# Fitting a nanobody to a DUF4219 protein, step by step

How do you cover a patch of nonpolar side chains that also has polar and acidic groups mixed in? Burying the carbon-rich surface is generally favorable, but polar groups shut away from water need new hydrogen-bond partners. That is the problem posed by a mostly helical site on a DUF4219 domain-containing protein from *Peronospora matthiolae*.

The target sequence: MSPKNDSGFKVEPFDGSNYGLWSYKMKMYLMSKGLWGAIAGDETTSAAKEQQAHAAIVLNLRDSQLMHVIDSATAREAWGRLARFHHSHDMANRLC

The starting nanobody: QVQLVESGGGVVQAGGSLRLSCAASGSTSNIFAMAWYRQAPGNVRRLVAAILVESGSTNYEDSVRGRFTISRDNAENTVSLQMNSLKPEDTAIYYCNVKFVDREGLKTSESWGQGTQVTVSS

Predicted complex (target, then binder):
Amino acid sequence: MSPKNDSGFKVEPFDGSNYGLWSYKMKMYLMSKGLWGAIAGDETTSAAKEQQAHAAIVLNLRDSQLMHVIDSATAREAWGRLARFHHSHDMANRLC
Amino acid sequence: QVQLVESGGGVVQAGGSLRLSCAASGSTSNIFAMAWYRQAPGNVRRLVAAILVESGSTNYEDSVRGRFTISRDNAENTVSLQMNSLKPEDTAIYYCNVKFVDREGLKTSESWGQGTQVTVSS
Repeated sequence: MSPKNDSGFKVEPFDGSNYGLWSYKMKMYLMSKGLWGAIAGDETTSAAKEQQAHAAIVLNLRDSQLMHVIDSATAREAWGRLARFHHSHDMANRLC
Repeated sequence: QVQLVESGGGVVQAGGSLRLSCAASGSTSNIFAMAWYRQAPGNVRRLVAAILVESGSTNYEDSVRGRFTISRDNAENTVSLQMNSLKPEDTAIYYCNVKFVDREGLKTSESWGQGTQVTVSS
């Protein structure tokens, strides 16, 4: 699955390069689909939106990156593991 | 629904080997990863090994790297865990896990096996 928004906005699958750019585009994609609440910790996020957010992140990862999050139970956990691993934490946090 | 059938657990002496097997069946749409977890007495369930369906890429918990090998049979949605050089600290209930998406690719889900006991005696 490749995330898309409004006639062709898409996030290229993340292979470990350019985490700052990837995470920014992925955040914008999730916001455009109403899914960012799952990462931000919004308690009103439905189970369906949680599952969609988790899928959007996980399925946009090349295998080397997917393995970092394979046992993550939530979108927020998966997002956090990628942020911590990639040292681009400051850029991702400023976009929150 | 995805059903998982595990086999291969048992009792073995330290230094020995066991092979666990797990077959996935049912109304699954798209399995994208298969894994083994374990839970030792008094501890939380932890990932032991995982394999990605598309690439065959694998990863392992540090304590089992080089001793355990996860593998998958593409045709049967079967995952195996070859466990060599077993140690008493490997004693745990081992659980098969599969991760899949619905046919639209919009949601992820997972299924768990019932668990199989592995006991490594000194």

All structures and binding effects here are inferred by computation, not observed in experiments. Residues are numbered sequentially along each chain, not by an antibody scheme. Each step alters the best design so far, called the parent, within the nanobody's binding loops, CDR1 to CDR3.

## 1. Leu52Phe/Thr58Ala

Leu52Phe/Thr58Ala, in CDR2, gives a poorer predicted binder than the starting design. In the parent, binder Leu52 rests against target Asp63, Leu66 and Met67, while binder Thr58 only grazes Met67. The variant cannot be placed reliably on the target, so its contacts are unknown. A rigid ring may fit poorly where leucine sits, but either replacement could be responsible.

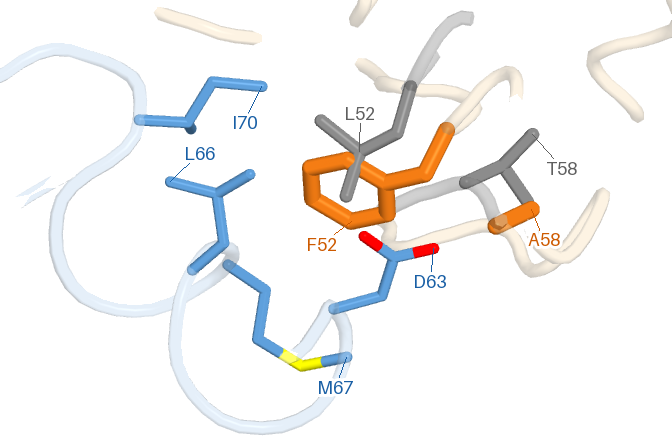
Leu52Phe/Thr58Ala, with old side chains in gray, new ones in orange, and target Asp63, Leu66, Met67 and Ile70 in blue. The close-ups each come from a single predicted structure, whose polar contacts are dashed; the description keeps to bonds found in a majority of the models.

## 2. Lys99Arg/Lys107Glu

The CDR3 pair Lys99Arg/Lys107Glu is computed to be unfavorable and is dropped. The parent's Lys99 lies against target Ile70, and its Lys107 against target Gln51. One replacement broadens a positive tip and the other reverses a charge, but no dependable model of the complex emerges to show which matters.

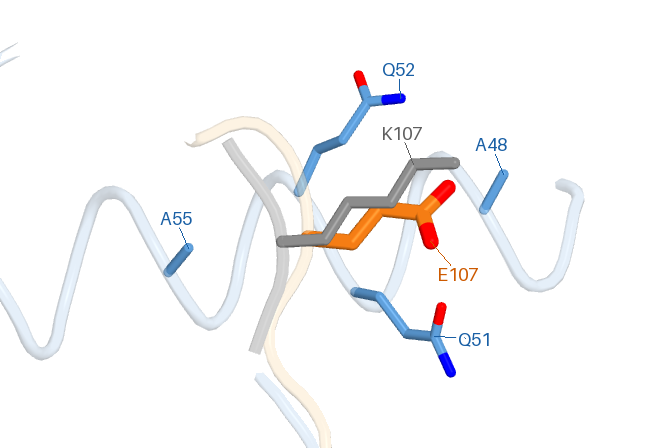
Lys107Glu with target Ala48, Gln51, Gln52 and Ala55.

## 3. Ala50Gly/Leu106Phe

With Ala50Gly/Leu106Phe, the design is inferior by the score, and the parent stays. Binder Ala50 in CDR2 lightly brushes target Met67 and Ile70, and Leu106 in CDR3 does the same to target Gln51, Gln52 and Ala55. The variant's position on the target is uncertain, and such faint original contacts do not explain the loss.

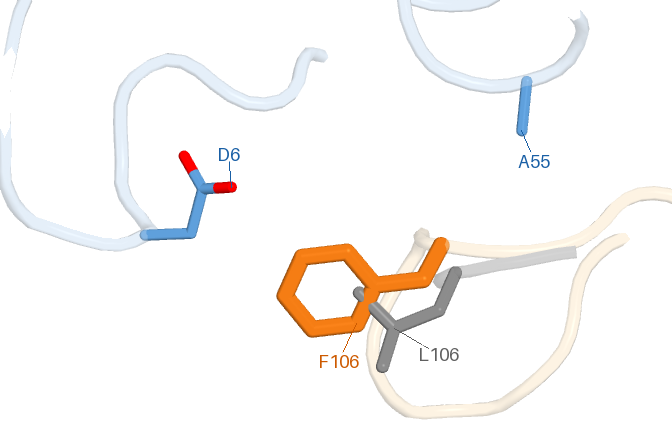
Leu106Phe with target Asp6 and Ala55.

## 4. Phe32Val/Leu52Ile

Phe32Val/Leu52Ile leaves predicted binding about the same and is not kept. In CDR1, valine loses the contact that Phe32 makes with target Val58. Binder Ile52 holds on to target Leu66 and Met67 but lets go of Asp63.

Gains elsewhere may compensate. The binder's framework Tyr37 forms a hydrogen bond to target Asp71, and its Arg103 and Leu106 settle against target Leu59 and Gln52, respectively.

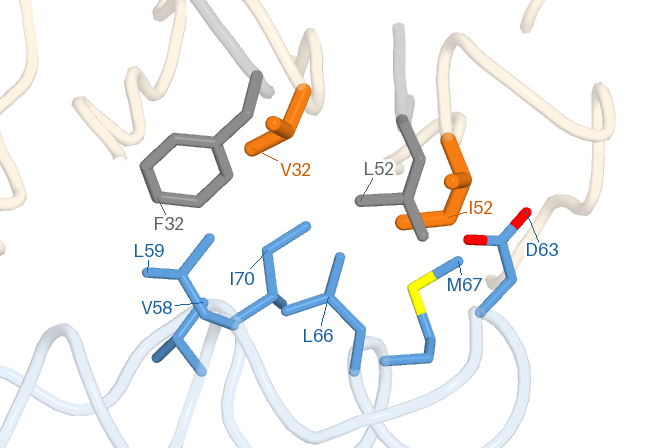
Leu52Ile and Phe32Val with target Val58, Leu59, Asp63, Leu66, Met67 and Ile70.

## 5. Ser55Met/Gly105Gln

Ser55Met/Gly105Gln makes a far better predicted binder, which becomes the parent. In CDR2, Ser55 touches target Asp63 and hydrogen-bonds to it. Methionine stays in contact, with a hydrogen bond now made through the backbone. In CDR3, Gly105 skims target Met1 and Leu59, whereas glutamine finds no lasting partner.

These local changes hardly explain so large a gain. The nanobody may seat better overall: its Phe32 now reaches target Ile70, its Val101 meets target Ala55, and its Tyr37 bonds to target Asp71. Neither replacement can be credited alone.

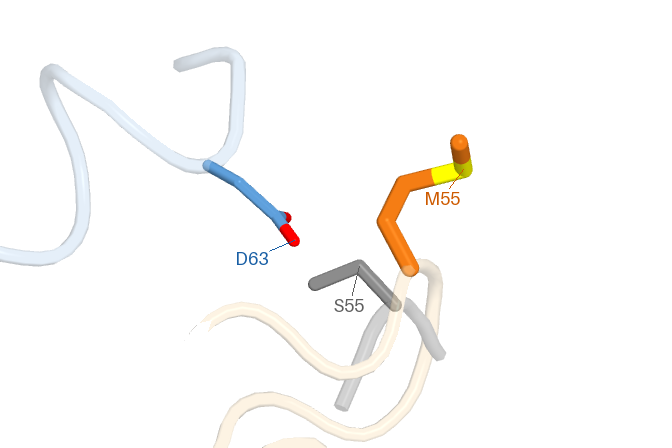
Ser55Met with target Asp63.

## 6. Arg103Tyr/Leu106Gln

Arg103Tyr/Leu106Gln is computed to be strongly unfavorable and is discarded. In the parent's CDR3, Arg103 leans on target Leu59, and Leu106 nestles against target Gln52, Ala55 and Ala56. Glutamine would offer a polar amide to two alanine methyl groups, a plausible mismatch. That remains an inference, since the variant has no trustworthy placement and also carries the tyrosine.

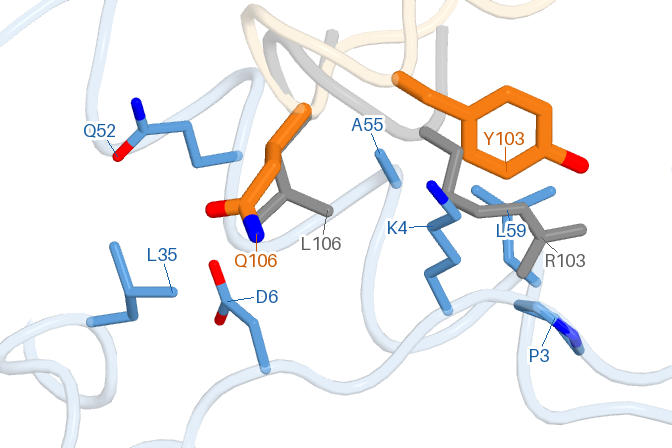
Leu106Gln and Arg103Tyr with target residues including Leu35, Gln52, Ala55 and Leu59.

## 7. Met55Asn/Thr108Phe

Met55Asn/Thr108Phe is superior by the score, and both replacements are carried forward. Binder Asn55 hydrogen-bonds to target Asp63, taking over from methionine's packing and backbone bond. In CDR3, Thr108 contacts target His54 and Ala55 and bonds to the histidine. Phenylalanine gives up that bond but extends the contact to target Val58, and its backbone pairs with that of target Gln51.

Wider coverage of the helix may contribute, though the two replacements are not separated. The gain comes even as binder Ala33 loses target Ile70 and binder Tyr37 loses its bond to target Asp71.

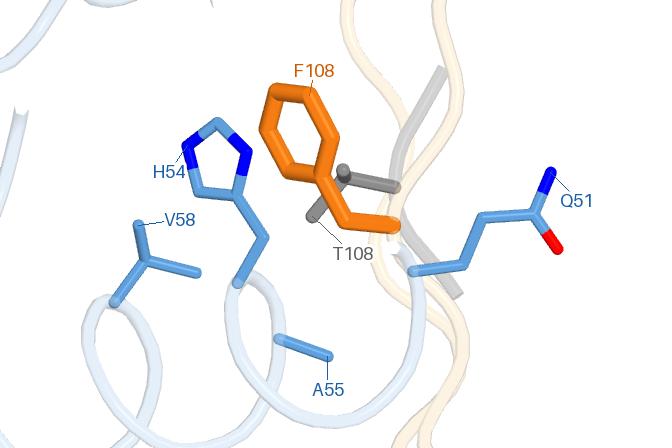
Thr108Phe with target Gln51, His54, Ala55 and Val58.

## 8. Asn55Asp/Leu106Phe

A far poorer predicted binder results from Asn55Asp/Leu106Phe, so the parent stands. Aspartate puts a negative charge where binder Asn55 bonds to the acidic target Asp63. Phenylalanine adds bulk where binder Leu106 fits against target Gln52, Ala55 and Ala56. Repulsion and crowding are both reasonable guesses, but the modelled complex is too uncertain to confirm either.

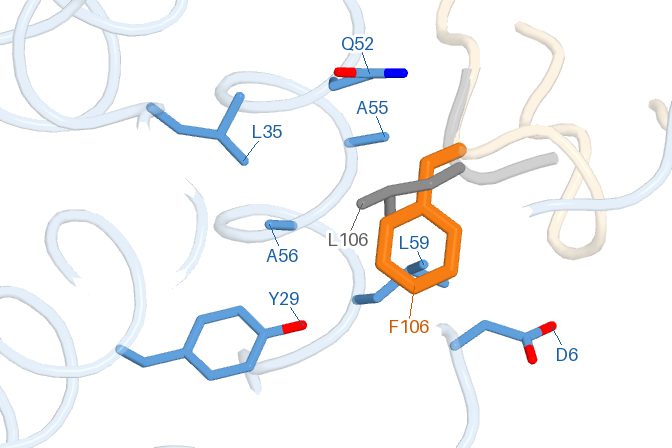
Leu106Phe with target residues including Tyr29, Gln52, Ala55 and Ala56.

## 9. Asn55Lys/Phe108Ser

Asn55Lys/Phe108Ser is computed to be roughly neutral and is not adopted. Binder Lys55 makes only glancing contact with target Asp63, losing asparagine's hydrogen bond. Binder Ser108 no longer reaches target Val58, but it still touches His54 and Ala55 and bonds to both His54 and the Gln51 backbone.

The binder also regains the Ala33 contact with target Ile70 and the Tyr37 bond to target Asp71. Together, these interactions may make up for the missing ring.

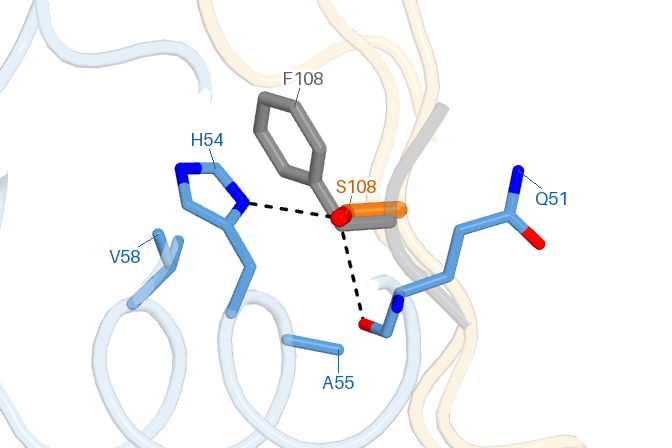
Phe108Ser with target Gln51, His54, Ala55 and Val58.

## 10. Lys99Arg/Leu106Phe

By the score, Lys99Arg/Leu106Phe is far inferior, and it is set aside. It alters the binder lysine beside target Ile70 and the leucine beside target Gln52, Ala55 and Ala56, and no reliable binding geometry is found. Both replacements have appeared in other unfavorable pairs, which suggests limited room for larger groups, although neither is tested alone.

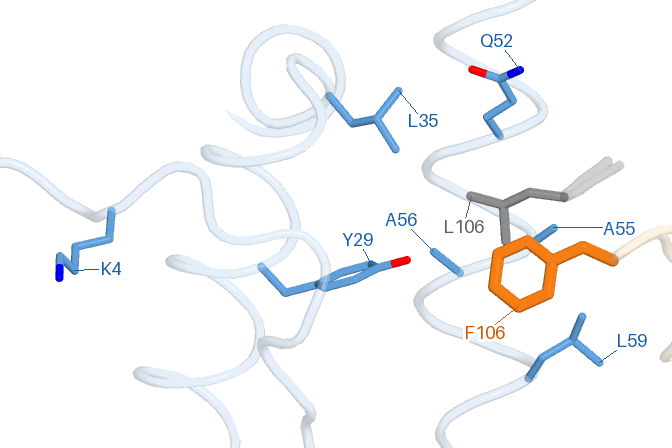
Leu106Phe with target residues including Lys4, Gln52, Ala55, Ala56 and Leu59.

## 11. Arg103Val/Lys107His

Arg103Val/Lys107His yields a much poorer predicted binder and goes no further. Binder Val103 touches target Leu59, as arginine does. Binder His107 keeps lysine's contact with target Gln51 and even adds a hydrogen bond, so the contacts do not account for the result. Removing two positive charges from CDR3 might matter, or the loop's preferred shape might change.

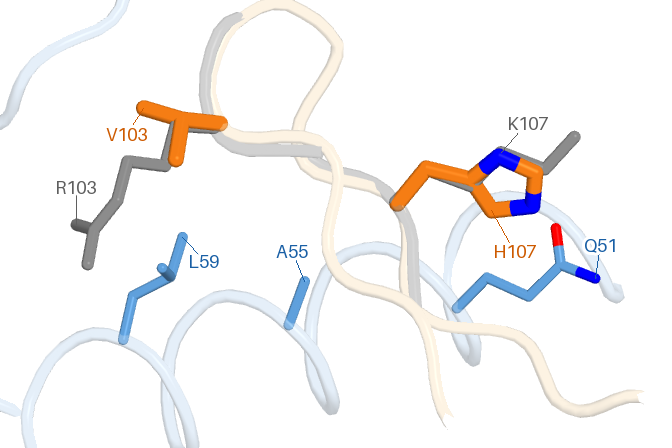
Arg103Val and Lys107His with target Gln51, Ala55 and Leu59.

## 12. Asn55Gln/Phe108Leu

The pair Asn55Gln/Phe108Leu is computed to be highly unfavorable, and the parent is retained. Binder Gln55, one carbon longer than asparagine, touches target Asp63 without bonding to it. Binder Leu108 still covers target His54, Ala55 and Val58 but lacks the backbone bond to Gln51.

Although binder Ala33 regains target Ile70, the binder's Val101 and Leu106 both lose target Ala55, and its Lys107 loses target Gln51. Two chemically modest replacements thus appear to loosen CDR3 along the helix.

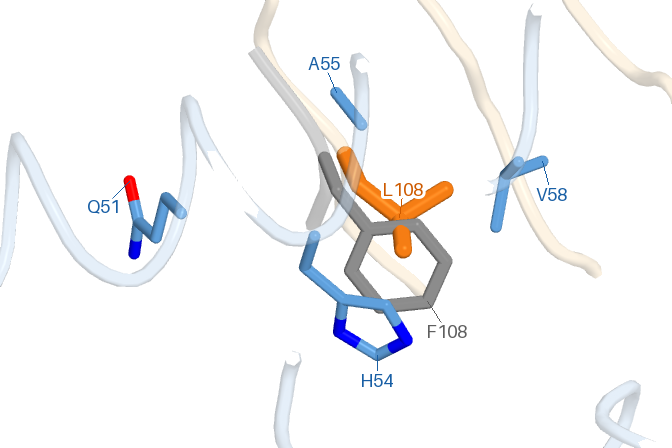
Phe108Leu with target Gln51, His54, Ala55 and Val58.

## 13. Leu52Ile/Leu106Phe

Leu52Ile/Leu106Phe is greatly inferior by the score and is rejected. The parent's Leu52 meets target Asp63, Leu66 and Met67, and its Leu106 meets target Gln52, Ala55 and Ala56. The variant's contacts cannot be assigned with confidence. Suspicion falls mainly on Leu106Phe, since every pair containing it fares poorly, whereas Leu52Ile belongs to a neutral pair in step 4.

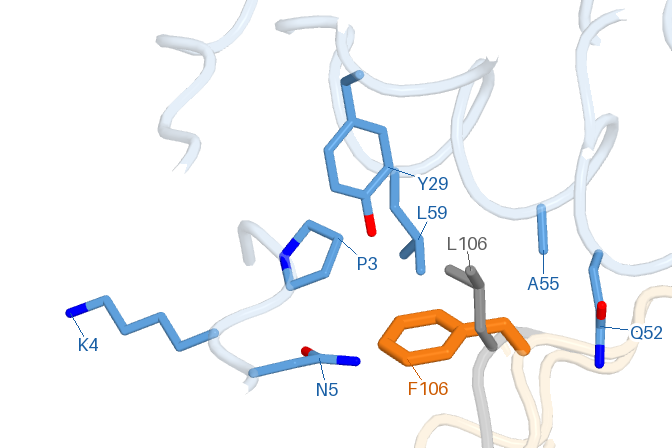
Leu106Phe with target residues including Tyr29, Gln52, Ala55 and Leu59.

## 14. Asn55Arg/Leu106Val

Asn55Arg/Leu106Val is about level with the parent by the score and does not displace it. Binder Arg55 loses the hydrogen bond and only grazes target Asp63, but nearby binder Ser57 now touches and bonds to that acid. The shorter Val106 just skims the surface that leucine covers, and binder Val101 loses target Ala55. Position 106 seems to tolerate a smaller aliphatic group better than a ring.

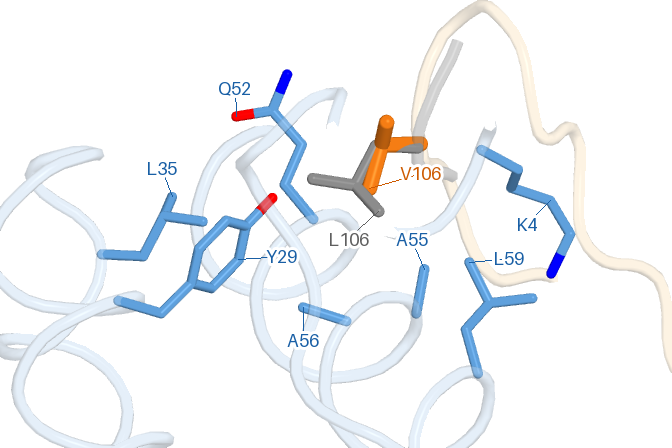
Leu106Val with target residues including Gln52, Ala55, Ala56 and Leu59.

## 15. Val101Ile/Lys107Glu

Val101Ile/Lys107Glu produces a poorer predicted binder and is left behind. In CDR3, isoleucine keeps valine's contacts with target Ala55 and Leu59 and adds Val58. Binder Glu107 has only faint contact with target Gln51 and Ala55, where lysine lies against Gln51. The weaker contact or the reversed charge may outweigh the extra packing, consistent with the other unfavorable pairs that remove Lys107.

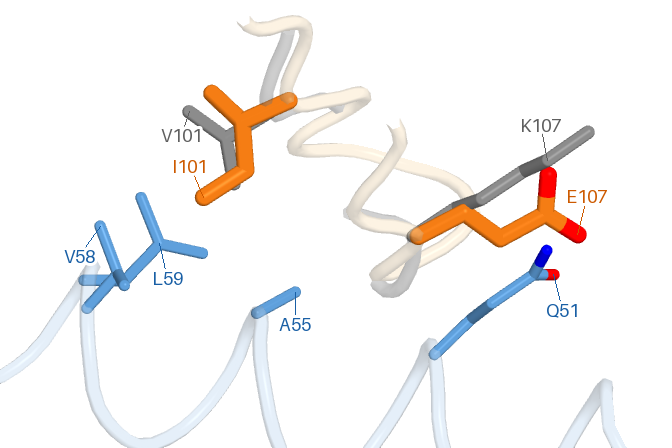
Val101Ile and Lys107Glu with target Gln51, Ala55, Val58 and Leu59.

## 16. Asn55Ser/Val101Ala

Predicted binding is essentially unchanged by Asn55Ser/Val101Ala, so the parent remains. Binder Ser55 preserves the hydrogen bond to target Asp63, as a hydroxyl can donate one much as an amide does. Binder Ala101 loses target Ala55 but keeps Leu59. In this pairing, smaller side chains appear sufficient.

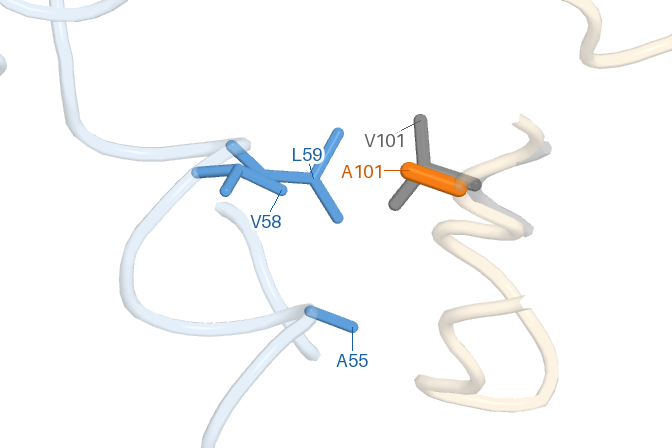
Val101Ala with target Ala55, Val58 and Leu59.

## 17. Leu52Val/Val101Phe

Leu52Val/Val101Phe is computed to be unfavorable and is not carried forward. The nanobody shifts on the target. Its residue 52 trades target Asp63, Leu66 and Met67 for Ser64, while its residue 101 moves from target Ala55 and Leu59 to Val58, Leu59 and Leu66.

Binder Phe32 picks up target Asp63 and Met67, and binder Glu54 meets target Arg62. However, the binder loses its Leu47 contact with Asp71, its Ala50 contact with Ile70 and its Asn55 bond to Asp63. Redistributing bulk between the loops may tip it into a less suitable position.

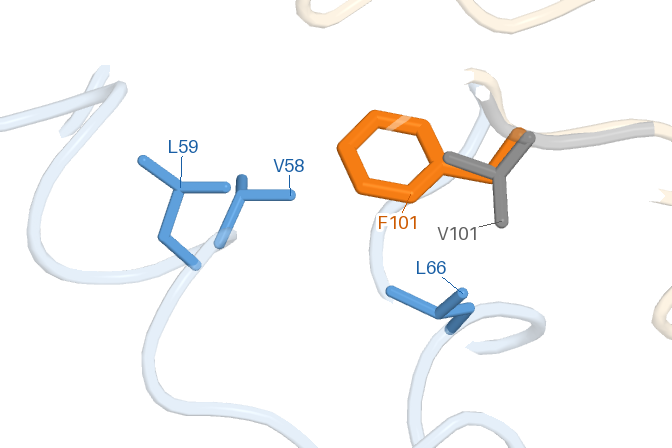
Val101Phe with target Val58, Leu59 and Leu66, the old binder superimposed on the new pose.

## 18. Glu54Ser/Asp102Ser

Glu54Ser/Asp102Ser gives a better predicted binder, and both replacements are kept. In the parent's CDR2, Glu54 holds a negative charge close to target Asp63. Serine removes that charge and hydrogen-bonds to the acid instead. In CDR3, Asp102 has no persistent target contact, and serine only brushes target Leu59.

Binder Ala33 also recovers target Ile70, and binder Tyr37 bonds again to target Asp71. Turning a repulsion into a hydrogen bond is the likeliest explanation, though Asp102Ser may contribute.

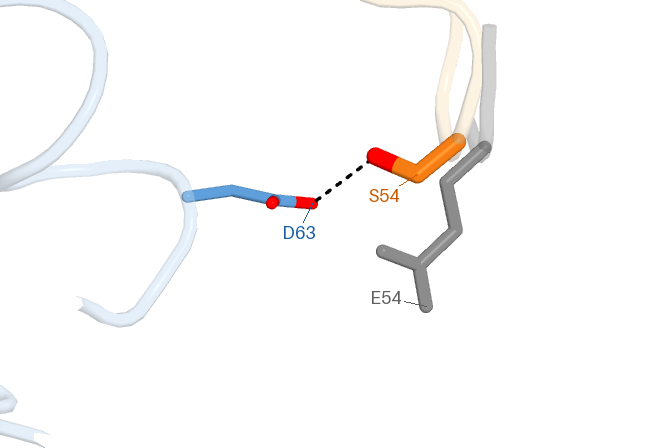
Glu54Ser with target Asp63.

## The final design

The best design overall comes from step 18. It carries Glu54Ser/Ser55Asn/Asp102Ser/Gly105Gln/Thr108Phe and is a far better predicted binder than the starting nanobody, with a confidently modelled interface.

Its sequence: QVQLVESGGGVVQAGGSLRLSCAASGSTSNIFAMAWYRQAPGNVRRLVAAILVSNGSTNYEDSVRGRFTISRDNAENTVSLQMNSLKPEDTAIYYCNVKFVSREQLKFSESWGQGTQVTVSS

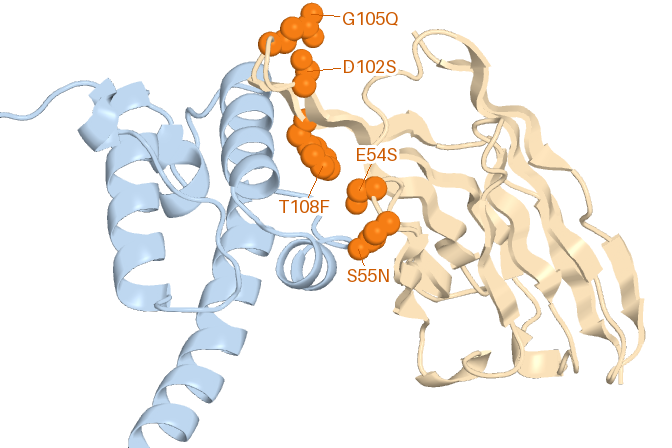
The whole final complex, with the target in pale blue, the binder in pale orange and side chains that differ from the start as orange spheres.

## What this target wants from a binder

The predictions favor nonpolar coverage of the target helix from Gln51 to Leu59, supplied by binder Val101, Leu106 and Phe108 and flanked by Arg103 and Lys107. Because replacements come in pairs, preferences at single positions are inferences. Modest aliphatic side chains seem to suit positions 101 and 106. Position 108 accommodates phenylalanine or serine, both modelled with a hydrogen bond to the target's Gln51 backbone.

Around target Leu66, Met67 and Ile70, the favored arrangement keeps the binder's nonpolar Phe32, Ala33, Ala50 and Leu52. Binder Asn59 adjoins Met67, and binder Lys99 bonds to the Ile70 backbone. The framework's Tyr37 and Leu47 meet target Asp71.

Beside target Asp63, the predictions favor small, neutral hydrogen-bond donors, such as serine at binder position 54 and asparagine or serine at 55. Pairs that put a positive charge at 55 bring no computed gain.

They argue against binder acids near Asp63, phenylalanine at 52, 101 or especially 106, and glutamine at 106. The Asn55Gln/Phe108Leu pair is also disfavored, as is every tested pair that replaces Lys99, Arg103 or Lys107.